Side-chain substitutions in a minibinder against the ribonuclease P protein

The target was the protein component of ribonuclease P from Flavobacteriales, part of the enzyme that trims the 5′ ends of precursor tRNAs. The site spanned a helix, neighboring strands and loops, and combined hydrophobic side chains with several basic ones.

Target sequence: MDDDGHREPHSRQGLNVSTPPSDSPDLKQGRDRSLKRRVVIDRVFAEGMSAKGFPLIARYALVAPDGPAPSRVAFTVSKKRLRKAVDRNRTKRLMRESWRLHRSTFESTLPPAHQWAVVLIFVGKALPTADEMERGMVKLLGRMCAPASDNA

Starting binder, 64 residues: GMSLYEKYMKIYEELVEFFDKNPPESVTEEDIEEVKEKIIEKGYLSEEEEAIRFFEELFYLLAQ

Backbone model:
Amino acid sequence: MDDDGHREPHSRQGLNVSTPPSDSPDLKQGRDRSLKRRVVIDRVFAEGMSAKGFPLIARYALVAPDGPAPSRVAFTVSKKRLRKAVDRNRTKRLMRESWRLHRSTFESTLPPAHQWAVVLIFVGKALPTADEMERGMVKLLGRMCAPASDNA
Amino acid sequence: GMSLYEKYMKIYEELVEFFDKNPPESVTEEDIEEVKEKIIEKGYLSEEEEAIRFFEELFYLLAQ
């Protein structure tokens, strides 16, 4: 379903103005997937759960929905772990890319009328490779799908 | 004062630094209590149940 530069596909039945639900992807603006609200982040830390997939740790909780996305995520890399800003930015980019590629199974665990609020924390000692980040993310997300009983 | 998030991130940073210097296999229960008391003294960790639960969960997670 490409958005392509040509006329958008349209149903042949001259749709009058009353109904929009074309098969187009739906909602307009990209759903905001960033976790930014301090009150929500504070609740995640106070009431949430933790999981680890080196070089990542997650703190996460179910919260009331804020927008349509199944999850909102904050990505953190401390100056104490990586001193150079370029390294922190590259690491955050790797975190975002791997999260995007692998989040879907975790997001499918979402109960109705909820949203996952997630804080991802990099805890490695050096700039990760893409392979190291992917392995950590896959392990982390698997543990988030089966918390507690799997961590015993 | 500091938000709860800021306090928890300070706890995280203290524990990561602690384990950078103290391999998990060398850490005793007395060390755990000392680290906890130090973080409480700095004002990052309250003695409320949720905060202590977070500290303990993070401590053992980082020790693995």

Every structure and effect on binding described here came from computational prediction, so each is a plausible estimate and none is a measurement.

In the starting model, the binder's first helix ran from target Asp42, past Phe45 and Ile121, to the loop bearing Lys80 and Arg81. Its third helix met target Phe45, Ile57, Arg59 and the strand around Ala51. Each variant was built on, and compared with, the best design so far, called the baseline.

Variant 1. Changing binder tyrosine 12 to isoleucine was predicted to strengthen binding. The tyrosine in this first-helix position had rested against target Ile121 and Val123 and hydrogen-bonded to the Phe122 backbone, whereas isoleucine kept only Ile121. However, binder Val16 now reached target Val123, and binder Asp20 reached target Lys125. Binder Arg53 also lost a backbone hydrogen bond to target Ala46, along with its unfavorable proximity to target Arg59. The smaller side chain may have let the helix settle more closely, and this variant became the baseline.

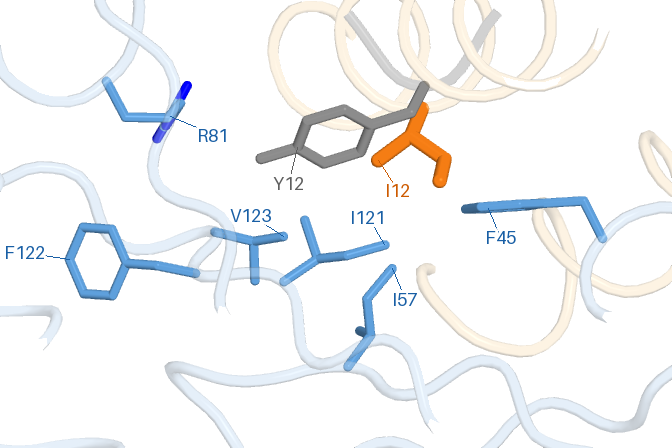
Binder tyrosine 12 (old side chain, gray) to isoleucine (new, orange), with target residues in blue, including Ile121, Phe122 and Val123. These views use one predicted model apiece and draw its polar contacts as dashes; the discussion ignores those that don't recur across predictions.

Variant 2. Replacing binder tyrosine 5 with arginine was predicted to be harmless, though no improvement. Near the start of the first helix, both residues lay against target Ile41 and Phe45 and made a backbone hydrogen bond to Asp42. Arginine's long aliphatic stem probably stood in for the ring. The baseline kept Tyr5.

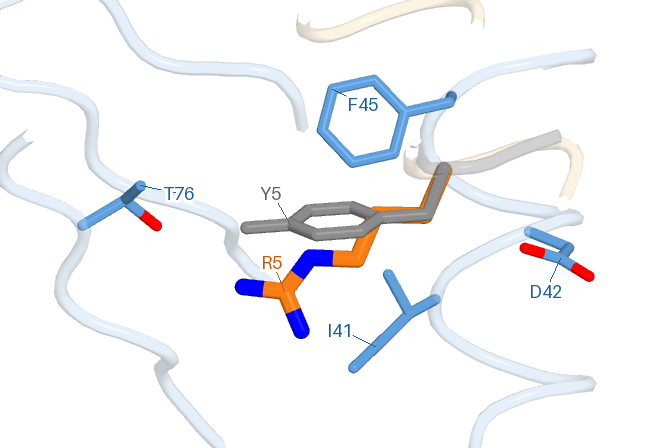
Binder tyrosine 5 to arginine, beside target Ile41, Asp42 and Phe45.

Variant 3. Substituting binder glutamate 13 with tyrosine left predicted affinity about the same. This first-helix residue gave up a hydrogen bond to target Ser78 for one to the Phe122 backbone, and its ring touched Ser78, Arg81 and Ile121. The new contacts apparently just offset what was lost, so Glu13 stayed.

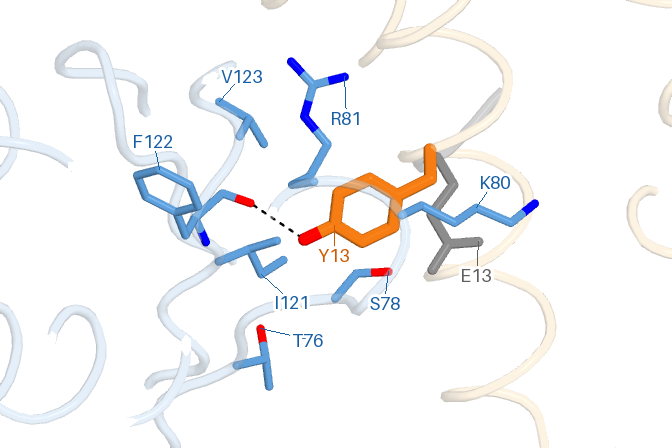
Binder tyrosine replacing glutamate 13, near target Ser78, Arg81, Ile121 and Phe122.

Variant 4. Changing binder leucine 61 to tyrosine brought a large predicted loss. At the end of the third helix, leucine had nestled among target Ser50, Ala51, Lys52 and Ile57, but tyrosine touched only Lys52. The binder shifted, losing contacts that included the salt bridge from its Glu57 to target Arg59. The ring was probably too bulky for this spot, and the substitution was dropped.

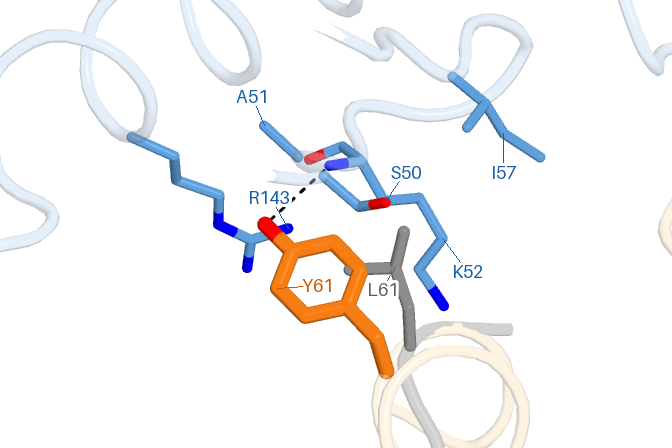
Binder leucine 61 to tyrosine, with target Ser50, Ala51, Lys52 and Ile57.

Variant 5. Exchanging binder glutamate 50 for leucine was expected to reduce affinity. The glutamate, in the third helix, had only grazed target Ala46, and leucine found no consistent partner. Binder Leu4 and Tyr8 switched partners, while binder Phe54 lost touch with target Arg59. A hydrophobic group may have been a poor fit for this peripheral position, although the contacts gave no clear cause. The baseline was retained.

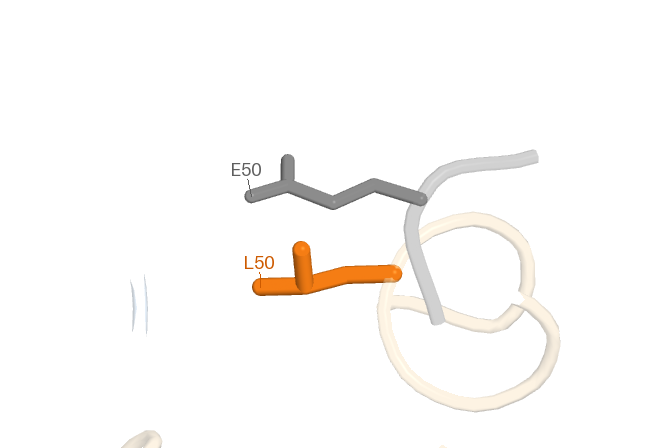
Binder glutamate 50 to leucine, with the old binder overlaid on the new pose and no target residue near enough to draw.

Variant 6. Changing binder glutamate 50 to lysine was predicted to be neutral. The faint contact with target Ala46 gave way to a salt bridge with target Glu47, but exposed salt bridges often add little because water competes for both charges. The position seemed to accept either charge more readily than leucine. Glu50 remained.

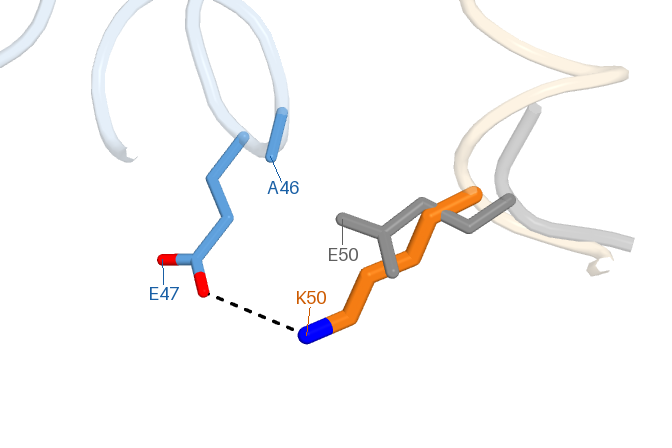
Binder glutamate 50 to lysine, near target Ala46 and Glu47.

Variant 7. Two third-helix substitutions in the binder, glutamate 49 to proline and leucine 58 to isoleucine, together gave a predicted gain. Position 49 had no lasting target contact either way, and position 58 merely traded a light touch on target Ile57 for one on Ser50. These contacts did not explain the gain, and neither substitution was tried alone. Both entered the baseline.

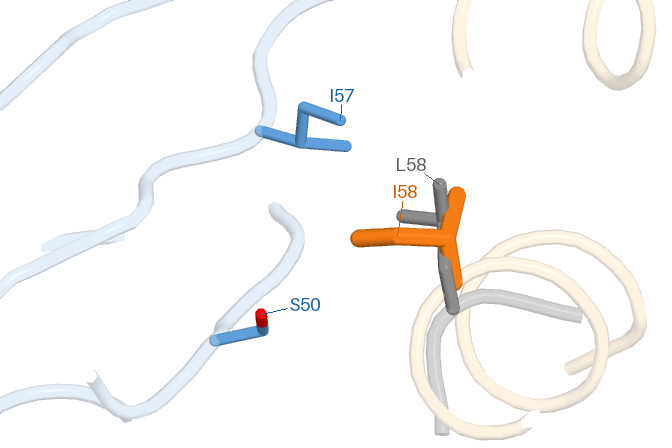
Binder leucine 58 to isoleucine, near target Ser50 and Ile57.

Variant 8. Swapping binder lysine 21 for glutamate had no appreciable effect on predicted binding. Neither side chain engaged the target from this first-helix position, which probably explained why reversing the charge mattered so little despite the basic site. The baseline kept Lys21.

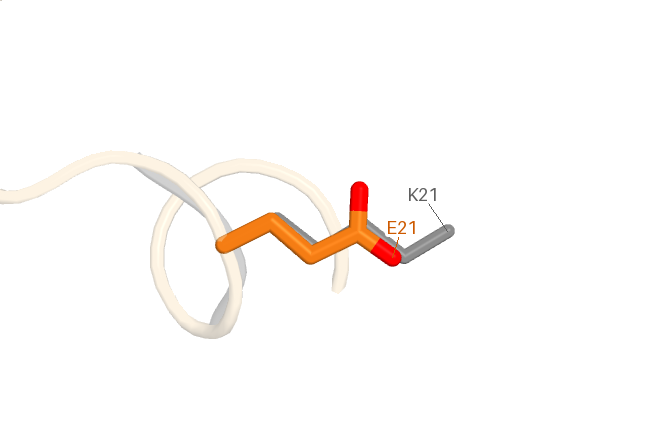
Binder lysine 21 to glutamate, with no target residue within drawing range.

Variant 9. Changing binder tyrosine 8 to glutamate and aspartate 20 to glutamate, both in the first helix, was predicted to be harmful. Position 8 still touched target Phe45 but lost Ala46, while position 20 preserved its salt bridge to Arg81 and its contact with Lys125. Binder Leu4, Val16 and Leu61 each lost a contact too. Putting a charge against a hydrophobic patch was a plausible cause, but the pairing left the blame unresolved. Neither substitution was kept.

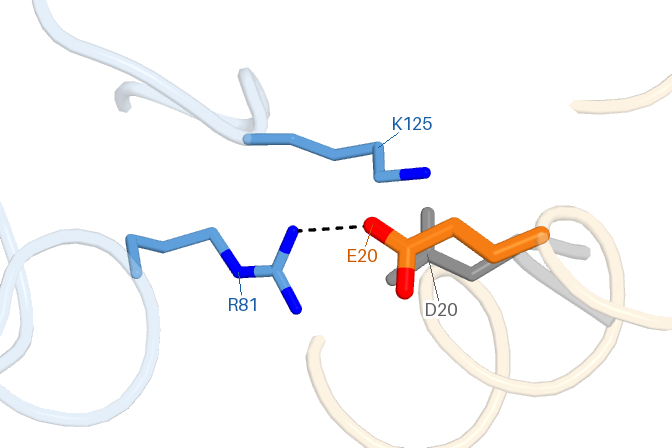
Binder aspartate 20 to glutamate, beside target Arg81 and Lys125.

Variant 10. Replacing binder leucine 4 with lysine was expected to enhance affinity. Both side chains lay against target Asp42 at the start of the first helix, and elsewhere binder Ile12 lost a contact with target Ile57. No salt bridge appeared, but a positive charge plausibly suited the acidic neighbor better than leucine had. This variant became the baseline.

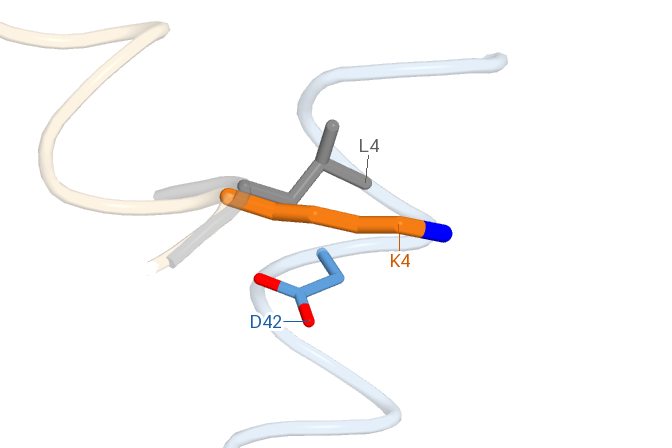
Binder leucine 4 to lysine, next to target Asp42.

Variant 11. Shortening binder glutamate 13 to aspartate made little difference to predicted affinity. The hydrogen bond to target Ser78 survived, while the side chain now leaned on Lys80 instead of Ser78. Either acid seemed able to serve this polar loop, and Glu13 was retained.

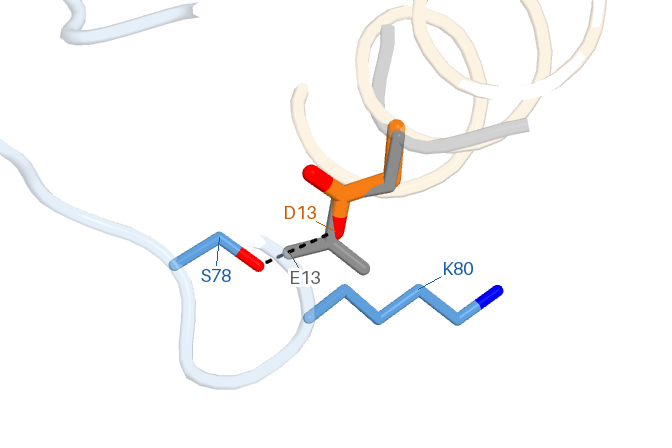
Binder glutamate 13 to aspartate, with target Ser78 and Lys80.

Variant 12. Trimming binder valine 16 to alanine was predicted to be harmless. Valine had reached from the first helix to target Arg81 and Val123, whereas alanine only brushed Arg81, suggesting that those contacts contributed little. With no gain, Val16 stayed.

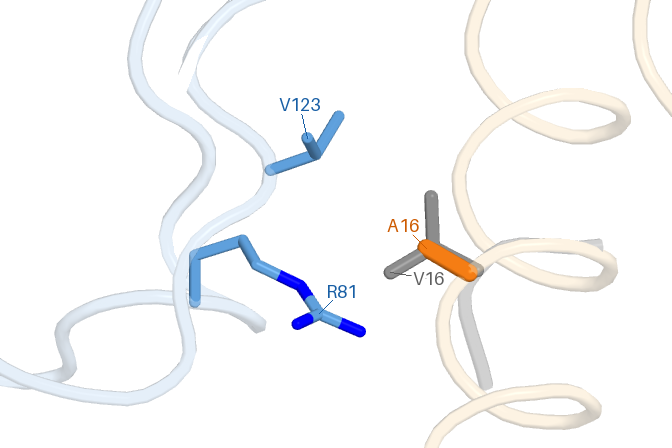
Binder valine 16 to alanine, near target Arg81 and Val123.

Variant 13. Changing binder isoleucine 12 to tryptophan was predicted to weaken binding greatly. Like isoleucine, the larger side chain contacted only target Ile121. Binder Tyr5 gained a backbone hydrogen bond to target Asp42, while binder Leu62 lost one to target Lys52 and touched Ile57 instead. Since tyrosine had also fared worse than isoleucine here, large rings probably crowded this part of the interface. Ile12 was kept.

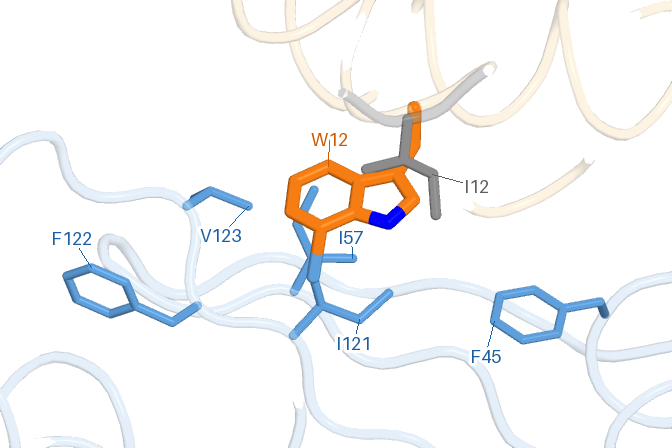
Binder isoleucine 12 to tryptophan, among target Phe45, Ile57, Ile121 and Val123.

Variant 14. Exchanging binder leucine 15 for isoleucine was neutral in the predictions. Neither residue at this first-helix position made steady contact with the target. The backbone hydrogen bond from binder Leu62 to target Lys52 disappeared again, so its loss alone was unlikely to account for the tryptophan result. The baseline did not change.

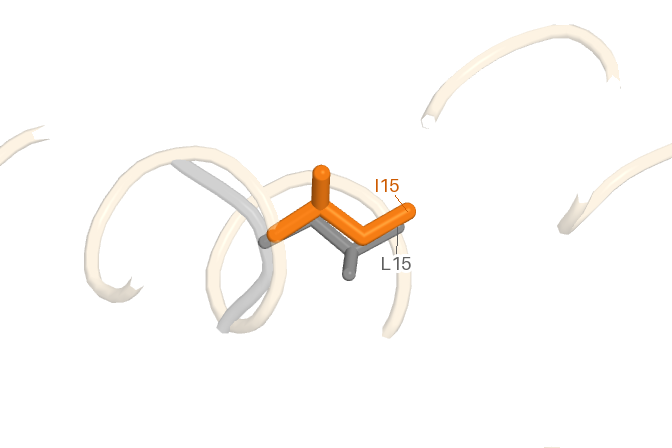
Binder leucine 15 to isoleucine, with no target residue close enough to show.

Variant 15. Substituting binder leucine 61 with serine was expected to reduce affinity sharply. Serine only skimmed target Ser50, Ala51 and Lys52 and no longer reached Ile57, while binder Lys10 came near the like-charged target Lys80. Taken with the tyrosine result, this suggested a spot that needed a medium-sized hydrophobic side chain to fill it. Leu61 remained.

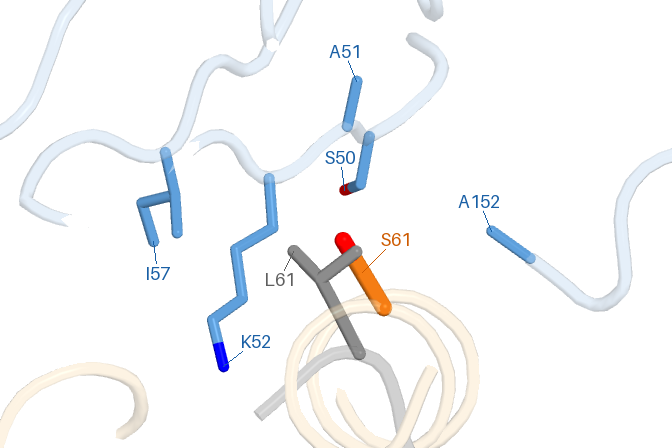
Binder leucine 61 to serine, with target Ser50, Ala51, Lys52 and Ile57.

Variant 16. Changing binder lysine 4 to leucine and valine 16 to alanine produced a predicted loss. Leu4 touched target Asp42 and Ala46, binder Tyr8 lost Ala46, and Ala16 again only brushed target Arg81. Alanine alone had been neutral and lysine alone had improved on leucine, so position 4 was the likelier cause. Neither substitution was adopted.

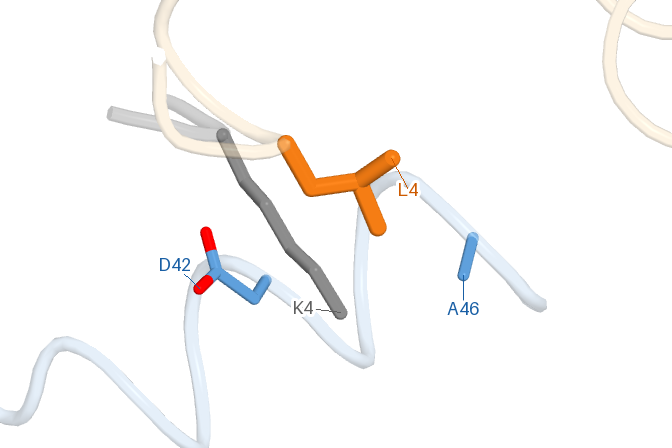
Binder lysine 4 to leucine, near target Asp42 and Ala46.

The best design overall was variant 10, which carried Lys4, Ile12, Pro49 and Ile58. It was predicted to bind far better than the starting design, with a confidently modelled interface.

Final sequence: GMSKYEKYMKIIEELVEFFDKNPPESVTEEDIEEVKEKIIEKGYLSEEPEAIRFFEEIFYLLAQ

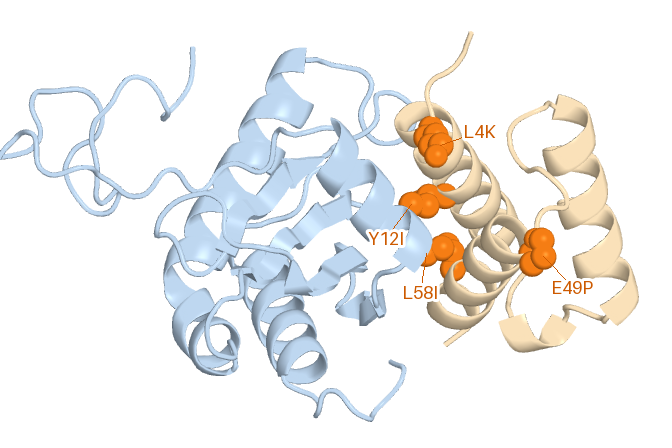
The final complex, with the target in pale blue, the binder in pale orange and the side chains that differ from the start as orange spheres.

The predictions favored a binder that covered target Phe45 and Ile121 with its Tyr5, Tyr8, Met9, Ile12 and Phe54, and set Leu61 against target Ser50, Ala51, Lys52 and Ile57. Size appeared to matter most at binder positions 12 and 61: isoleucine was preferred to large aromatics at 12, and leucine to both tyrosine and serine at 61.

Around this core, the favored design placed lysine at position 4 beside target Asp42. Its acidic Glu17, Asp20 and Glu57 paired with target Lys80, Arg81 and Arg59, respectively, although their individual contributions were not isolated. Pro49 and Ile58 were favored as a pair, and binder positions 5, 13, 15, 16 and 21 tolerated the alternatives tried. Besides poorly sized side chains at 12 and 61, the predictions argued against leucine at 4 or 50 and against combining glutamates at 8 and 20.